Designing an antibody against an Arm DNA-binding domain

The binder covers a patch of strands, an adjoining loop and a glutamate-rich helix on an Arm DNA-binding domain-containing protein from Pseudomonadota. All structures and binding outcomes here are computed, not measured.

Target: MNKLNARKVVTIKTPGYHSDGGGLYLQVSPTLSKSWIFKFVRNKKATEIGLGSFVDISLEVAREQASEYRKL

Starting antibody Fv: VH: QVQLQQSGAELAKPGASVNLSCKASGYDFLLQPMHWVKQRPGQGLEWIGYIIPLIGRASYNQQFKDKATLTADKSSSTAYMQLSRLTYEDSSVYYCARLVFDFDKNINALDVWGTGTTVTVSS VL: DVLMTQIPLSLPVSLGDQASISCRSSQNPDDNNVYIEREWYLQKPGQSPKLLIYKVSNRASGVPDRFSGSGSGTDFTLKISRVEAEDLGVYYCFQRSESGKTFGSGTKLEIK

In silico complex, binder last:
């Protein structure tokens, strides 16, 4: 858990999924937009949902959202 | 048909507080941030802040941090904004606006706005 | 502190004219390595704002193709290829970043 930090989230340019642990990822698009993704397994199937964009959702807030989703 | 229904006009005296409501329908209220925006008569838009209903966490424009308090009631799909210690400068129309975030449709913006609530502060 | 300068403040036109509205941000995403979202909103008289453009250049649902957005660096622009009566009102740019969310001052599009 907590593999990312606030400075790294701001500066990452590499497209792809960057794990924070516990199912939370920062997804960086080829156009360098940044989105929070929560991945989990449901009915033996990998599932992901978007938690929001980095412009609106900080790392700390994304972690809180992910924590709430883990309880479900 | 996403809709945001805002509470009716408020008339208040200086120093009082008012509580504005924004009832959401037609989408999953918990998943999308709710933003609030101020517009003084005949003037432009000012961003106040947002709330994330799922976790009850709000973020504020620094100018409004001591003025506005944002909350959400999950069971009624309603966001609230309390304005405290009202002054004449708080006389404005206040909008709620949903921020849609949809990764598959590549949209991230304030796509639905409420009709606004007029607050008038007068002696 | 992001400063947003929107020009012009008033834009009188004749119907059928081309119109251009610009915003300049003190924050340059290319220079500061900052992820930014940029949008345009139209507020018609007596109405709430409505989304026109998101992610610099994408038209919202139901927005005619005479509206186009562009921009790079500190500047972004909304263009209307042929102004119609339904386009009149006040246009606001909006920039969102991790550090702030700022509206432009508005541009009133009105008939000469």
């Amino acid at each position: 858990m907590n593999k990312l930090n606030a400075r790294k989230v701001v500066t990452i340019k590499t497209p792809g999924y960057h794990s924070d642990g516990g199912g939370l990822y920062l997804q960086v698009s080829p156009t360098l937009s940044k989105s929070w993704i929560f991945k989990f397994v449901r009915n033996k199937k990998a599932t992901e949902i978007g938690l929001g964009s980095f412009v609106d959702i900080s790392l700390e807030v994304a972690r809180e959202q992910a924590s709430e989703y883990r309880k479900l | 048909q996403v809709q945001l229904q805002q509470s009716g006009a408020e008339l208040a005296k200086p120093g009082a507080s008012v509580n504005l409501s924004c009832k959401a329908s037609g989408y999953d209220f918990l998943l999308q941030p709710m933003h609030w925006v101020k517009q003084r008569p005949g003037q432009g838009l000012e961003w106040i802040g947002y709330i994330i209903p799922l976790i009850g966490r709000a973020s504020y424009n620094q100018q409004f941090k001591d003025k506005a308090t944002l909350t959400a009631d999950k069971s009624s799909s309603t966001a609230y904004m309390q304005l405290s210690r009202l002054t004449y400068e708080d006389s404005s129309v206040y909008y709620c606006a949903r921020l849609v975030f949809d990764f598959d449709k590549n949209i991230n913006a304030l796509d639905v706005w409420g009709t606004g609530t007029t607050v008038t502060v007068s002696s | 502190d992001v400063l947003m300068t929107q020009i012009p403040l008033s834009l009188p036109v004749s119907l059928g004219d081309q119109a251009s509205i610009s915003c300049r941000s003190s924050q340059n995403p290319d220079d500061n390595n900052v992820y930014i979202e940029r949008e345009w909103y139209l507020q018609k008289p007596g109405q709430s704002p409505k989304l026109l453009i998101y992610k610099v250049s994408n038209r919202a649902s139901g927005v005619p193709d005479r509206f186009s957005g562009s921009g790079s660096g500190t500047d972004f622009t909304l263009k209307i290829s042929r102004v119609e009566a339904e386009d009149l009102g006040v246009y606001y740019c909006f920039q969102r970043s991790e550090s702030g969310k700022t509206f432009g001052s508005g541009t009133k599009l009105e008939i000469k």

Antibody residues are labelled heavy or light and numbered sequentially along each chain; unlabelled residues belong to the target. Each candidate is built on and compared with the reference, the best design so far.

1. What does heavy I55Y, in CDR-H2, do at the target helix? Result: predicted binding is greatly reduced. Heavy Ile55 rests against Glu64 and Gln65, whereas the tyrosine candidate has no reliable modelled placement. The rigid ring may fit poorly, but there are no contacts to confirm this.

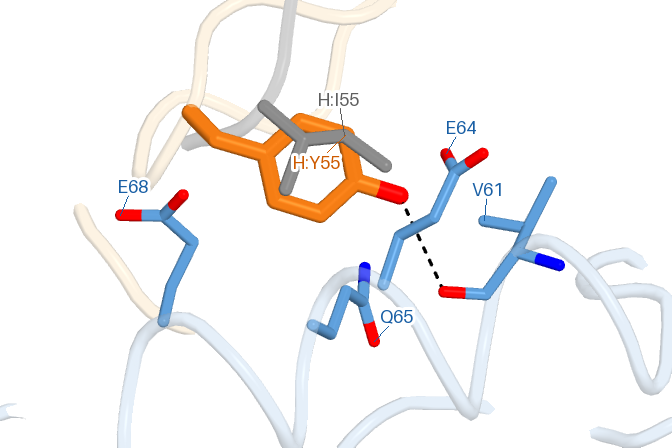
Heavy I55Y, with the old side chain gray, the new one orange, and target Glu64, Gln65 and Glu68 blue. These views use one predicted model apiece and draw its polar contacts as dashes; the text counts only contacts that most of the models share.

2. What about shortening its neighbour with heavy L54V? Result: the candidate scores below the reference. Heavy Leu54 touches Gln65, Glu68 and Tyr69, while valine reaches only Tyr69. The lost coverage apparently outweighs a new backbone hydrogen bond between light Glu98 and Val55.

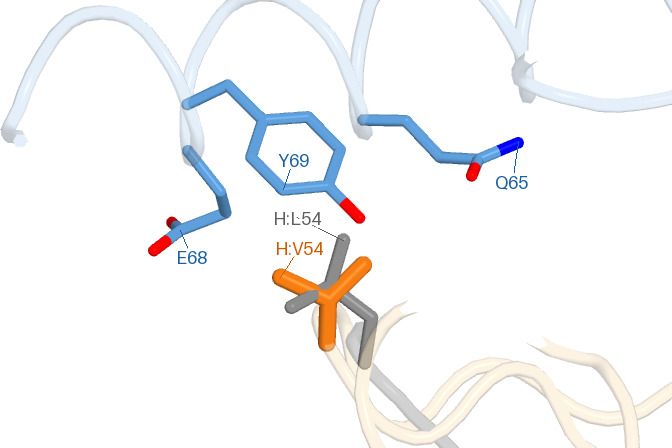
Heavy L54V beside target Gln65, Glu68 and Tyr69.

3. How does heavy I52G + light N33D + light Y35A fare? Result: it comes out behind in the prediction. Light Asp33 turns a hydrogen bond with Lys13 into a salt bridge, but heavy Gly52 gives up packing against Ile57 and Gln65. Light Ala35 only grazes Phe54 and Val55, where tyrosine covered Ser33, Lys34 and Val55 and hydrogen-bonded to Ser53. Lost packing probably dominates, though no swap is isolated.

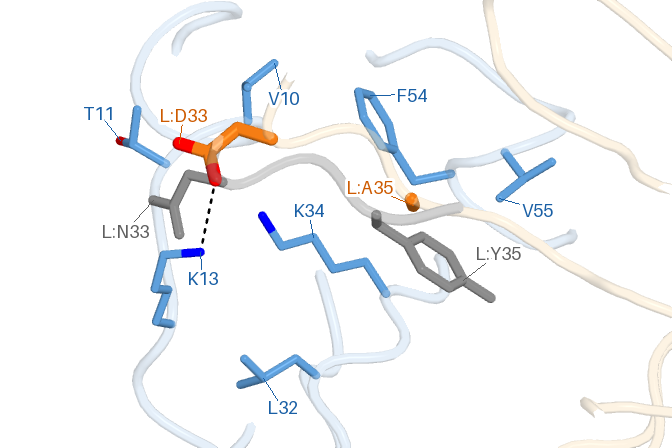
Light Y35A + N33D near target Lys13, Lys34, Phe54 and Val55.

4. What follows from heavy I55R + heavy L99I + light Y35F? Result: the combination is predicted to weaken binding. Heavy Arg55 forms salt bridges with Glu64 and Glu68 but approaches the similarly charged Lys71. Heavy position 99 still just brushes Asp56. Light Phe35, lacking the hydroxyl, loses the Ser53 hydrogen bond and keeps only Lys34, while heavy Leu54 slips off Tyr69. Either repulsion or lost contacts could be responsible.

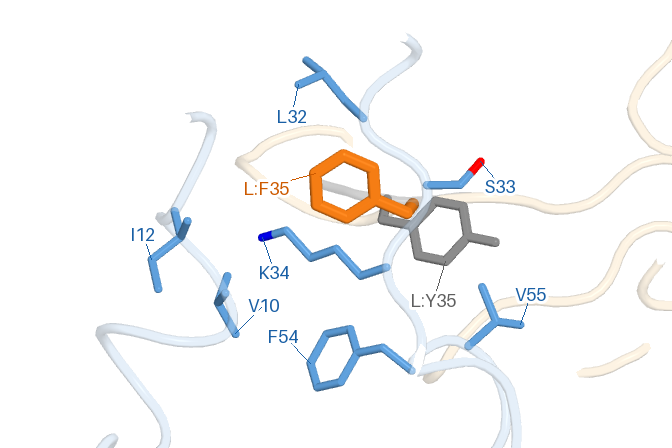
Light Y35F beside target Ser33, Lys34 and Val55.

5. How is a negative charge received, with heavy I55E? Result: it scores far below the reference. Where isoleucine packed against Glu64 and Gln65, glutamate yields no dependable complex. Repulsion from Glu64 and Glu68 is a plausible cause.

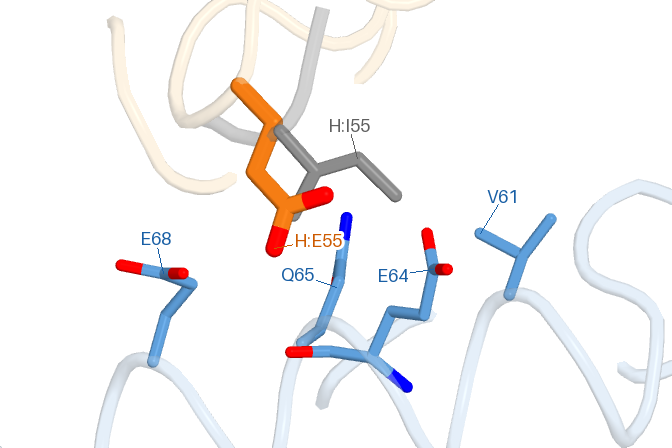
Heavy I55E near target Glu64, Gln65 and Glu68.

6. What happens with heavy H35Y + L54Y + I55H? Result: predicted binding falls sharply. Heavy His35 only skimmed Asp56, but the two aliphatic residues lay against the helix, and the new candidate cannot be placed with confidence. Rings may suit that surface poorly, although the three effects cannot be separated.

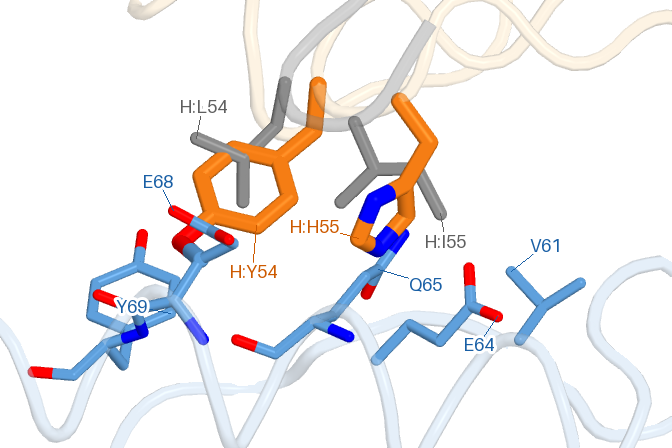
Heavy L54Y + I55H beside target Glu64, Gln65, Glu68 and Tyr69.

7. What does a small amide do in CDR-L1, with light Y35N? Result: predicted binding is improved, and this becomes the reference. Tyrosine's broad packing and Ser53 hydrogen bond give way to contact with Lys34 and a hydrogen bond to its backbone. A compact polar group may suit this strand. Alanine and phenylalanine side chains cannot make that bond, though both were tried alongside other swaps.

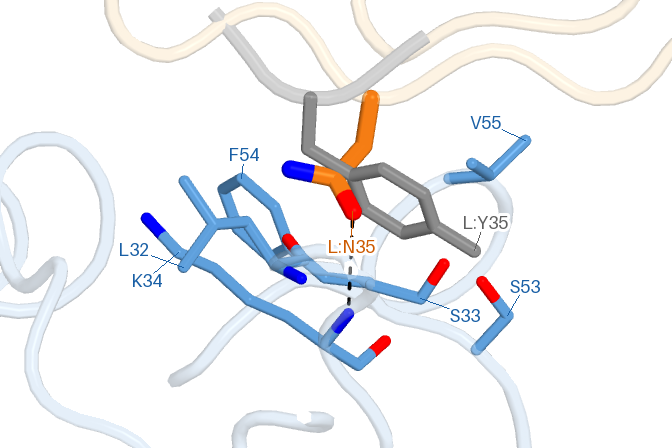
Light Y35N with target Ser33, Lys34 and Ser53.

8. Does the adjacent side chain matter, as tested by light V34G? Result: predicted binding is essentially unchanged, and the reference stays. Neither residue holds a steady target contact. Light Asn35 loses its Lys34 packing and light Lys101 its hydrogen bond to the Val55 backbone, apparently at little cost.

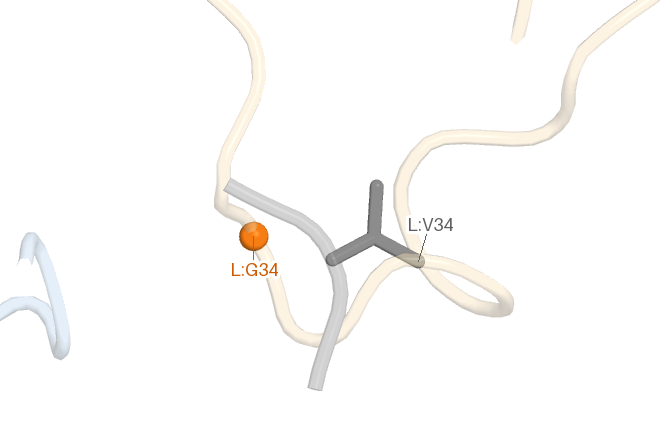
Light V34G, with no target residue close enough to draw.

9. How does proline sit in CDR-L3, with light E98P? Result: it comes out ahead in the prediction and is carried forward. Glutamate touched Phe54, while proline covers both Phe54 and Val55. Its nonpolar ring plausibly matches this hydrophobic loop better. Elsewhere, heavy Phe103 gains contact with Ser35, and light Val34 with Leu32.

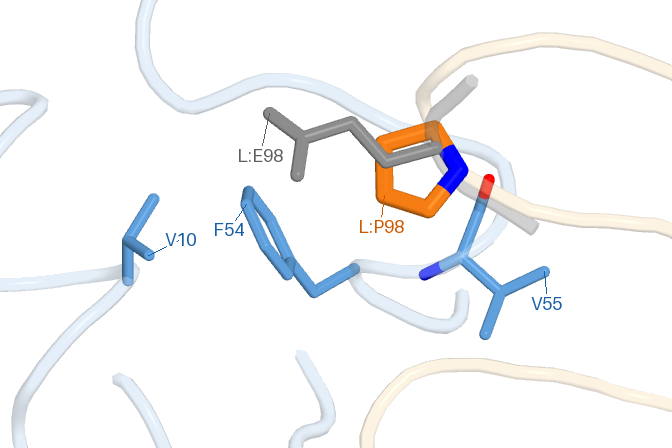
Light E98P beside target Val10, Phe54 and Val55.

10. What of heavy L31R, in CDR-H1? Result: it scores about level with the reference and is not kept. Leucine leans on Tyr69, whereas arginine merely skims Ile49, Gly50 and Tyr69. That leucine contact therefore seems to contribute little.

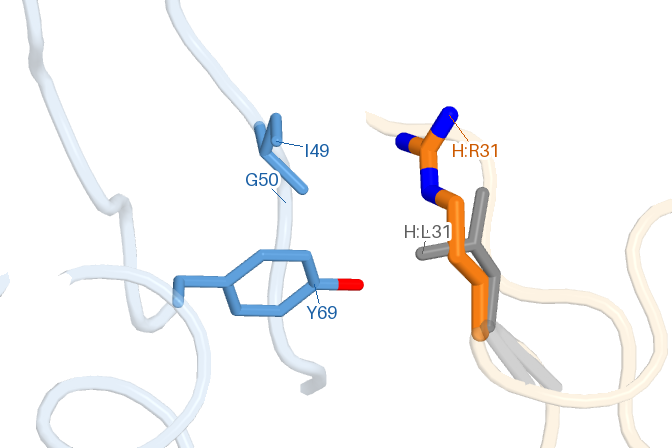
Heavy L31R near target Ile49, Gly50 and Tyr69.

11. Where does heavy R57Y + heavy F103R + light P98Y lead? Result: predicted binding is reduced. Heavy Tyr57 keeps Val61 but forfeits salt bridges to Glu60 and Glu64. Heavy Arg103 retains Ile37, trading packing on Gln27 and Ser35 for hydrogen bonds to Tyr17 and Gln27 and a salt bridge with Glu48. Light Tyr98 keeps Phe54 and exchanges Val55 for Val10. The new polar contacts seemingly fail to repay the combined losses.

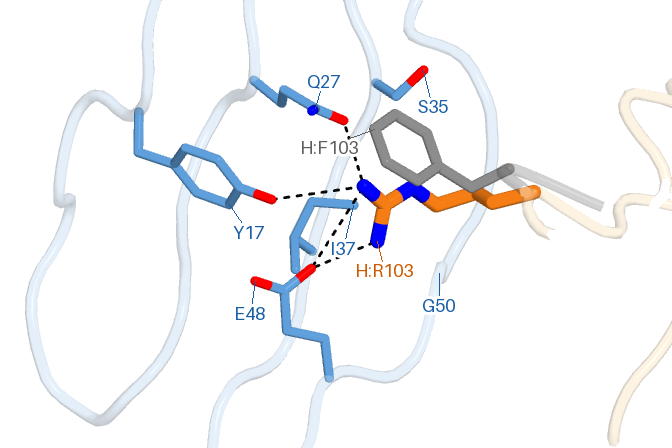
Heavy F103R among target Tyr17, Gln27, Ile37 and Glu48.

12. What does lengthening an acid do, with light D31E? Result: the prediction hardly moves, so aspartate stays. Light Asp31 forms a salt bridge with Lys13, which glutamate only brushes. The pairing may be worth little, as is common for solvent-exposed charges.

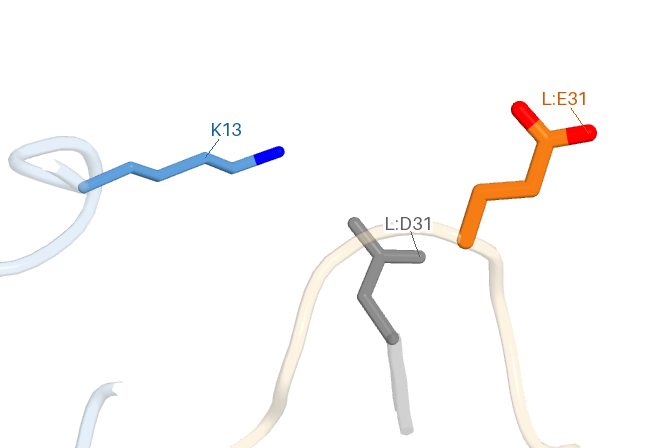
Light D31E beside target Lys13.

13. What if CDR-H3 sheds a ring, through heavy F101G? Result: the swap is predicted to weaken binding. Phenylalanine lies over Gly50, Gly52 and Ser53, and its replacement makes no lasting contact. The target's glycines probably leave open backbone for a ring to cover. New hydrogen bonds from light Asn35 and light Lys55 do not appear to compensate.

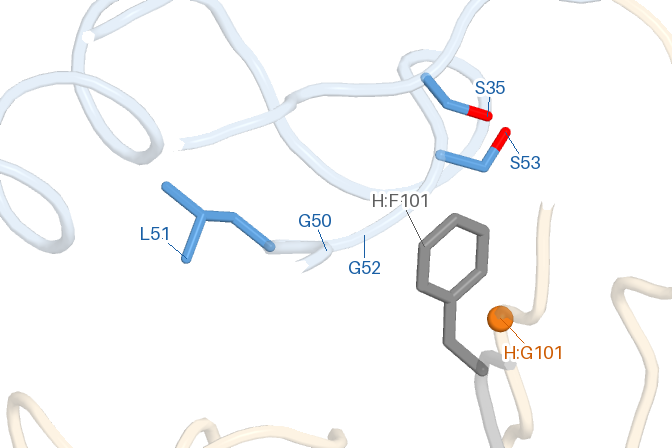
Heavy F101G near target Gly50, Gly52 and Ser53.

14. How does a larger nonpolar residue fare, with light S97L? Result: predicted binding is about the same, and serine remains. Both side chains only graze Val55, so the added bulk seems to find nothing more to cover.

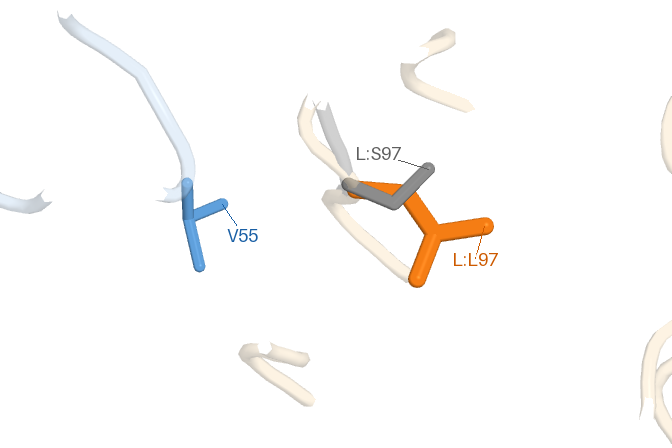
Light S97L beside target Val55.

15. What comes of heavy I52L + F103P + N108S? Result: the candidate scores above the reference and replaces it. Heavy Leu52 keeps Ile57 but leaves Gln65. Heavy Pro103 keeps Ile37 and exchanges Gln27 and Ser35 for Gly50, while heavy Ser108 lacks asparagine's hydrogen bond to Asp56. Salt bridges appear from heavy framework Lys74 to Glu68 and from light Lys101 to Asp56, as heavy Arg57 releases Glu60. The interface may have settled differently, but no single swap can take the credit.

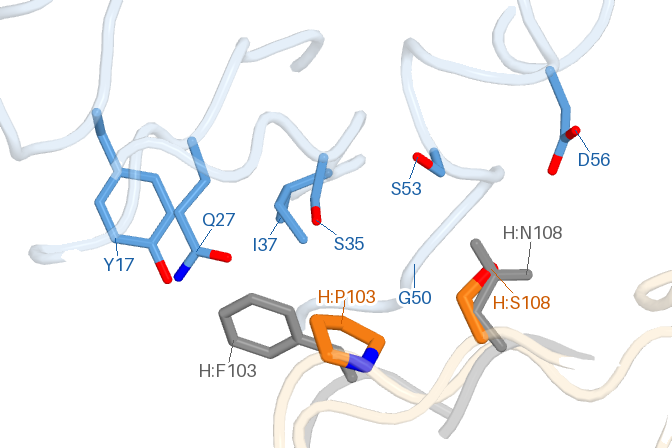
Heavy F103P + N108S near target Ile37, Gly50, Ser53 and Asp56.

The best design carries light Y35N + E98P and heavy I52L + F103P + N108S. It scores far above the start, with a confidently predicted interface.

Final sequence: VH: QVQLQQSGAELAKPGASVNLSCKASGYDFLLQPMHWVKQRPGQGLEWIGYILPLIGRASYNQQFKDKATLTADKSSSTAYMQLSRLTYEDSSVYYCARLVFDPDKNISALDVWGTGTTVTVSS VL: DVLMTQIPLSLPVSLGDQASISCRSSQNPDDNNVNIEREWYLQKPGQSPKLLIYKVSNRASGVPDRFSGSGSGTDFTLKISRVEAEDLGVYYCFQRSPSGKTFGSGTKLEIK

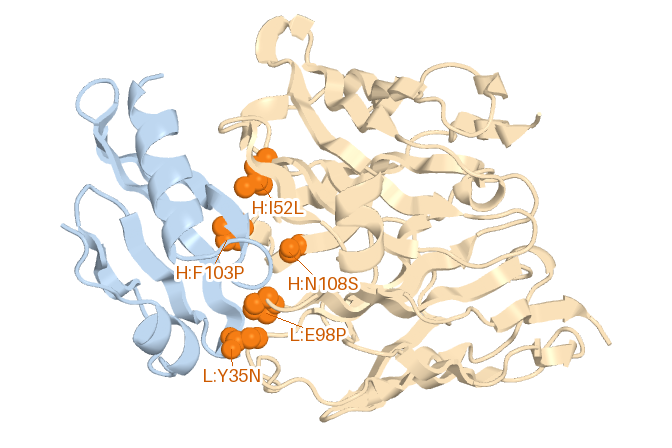
The final complex, with the target pale blue, the binder pale orange and changed side chains as orange spheres.

So what does this target want? Along its helix, the predictions favor aliphatic heavy Leu54 and heavy Ile55, with heavy Arg57 and heavy Lys74 meeting the glutamates. On the strands, they favor aromatic heavy Phe101 over the glycines and a small amide at light 35. At the loop, they favor nonpolar light Pro98 against Val55, with light Arg96 and light Lys101 pairing with Asp56. Heavy Leu52, heavy Pro103 and heavy Ser108 are supported only as a set.

The predictions argue against tyrosine or glutamate at heavy 55, shortening heavy 54, and removing the ring at heavy 101. They also caution against counting on a new salt bridge to make up for contacts lost elsewhere.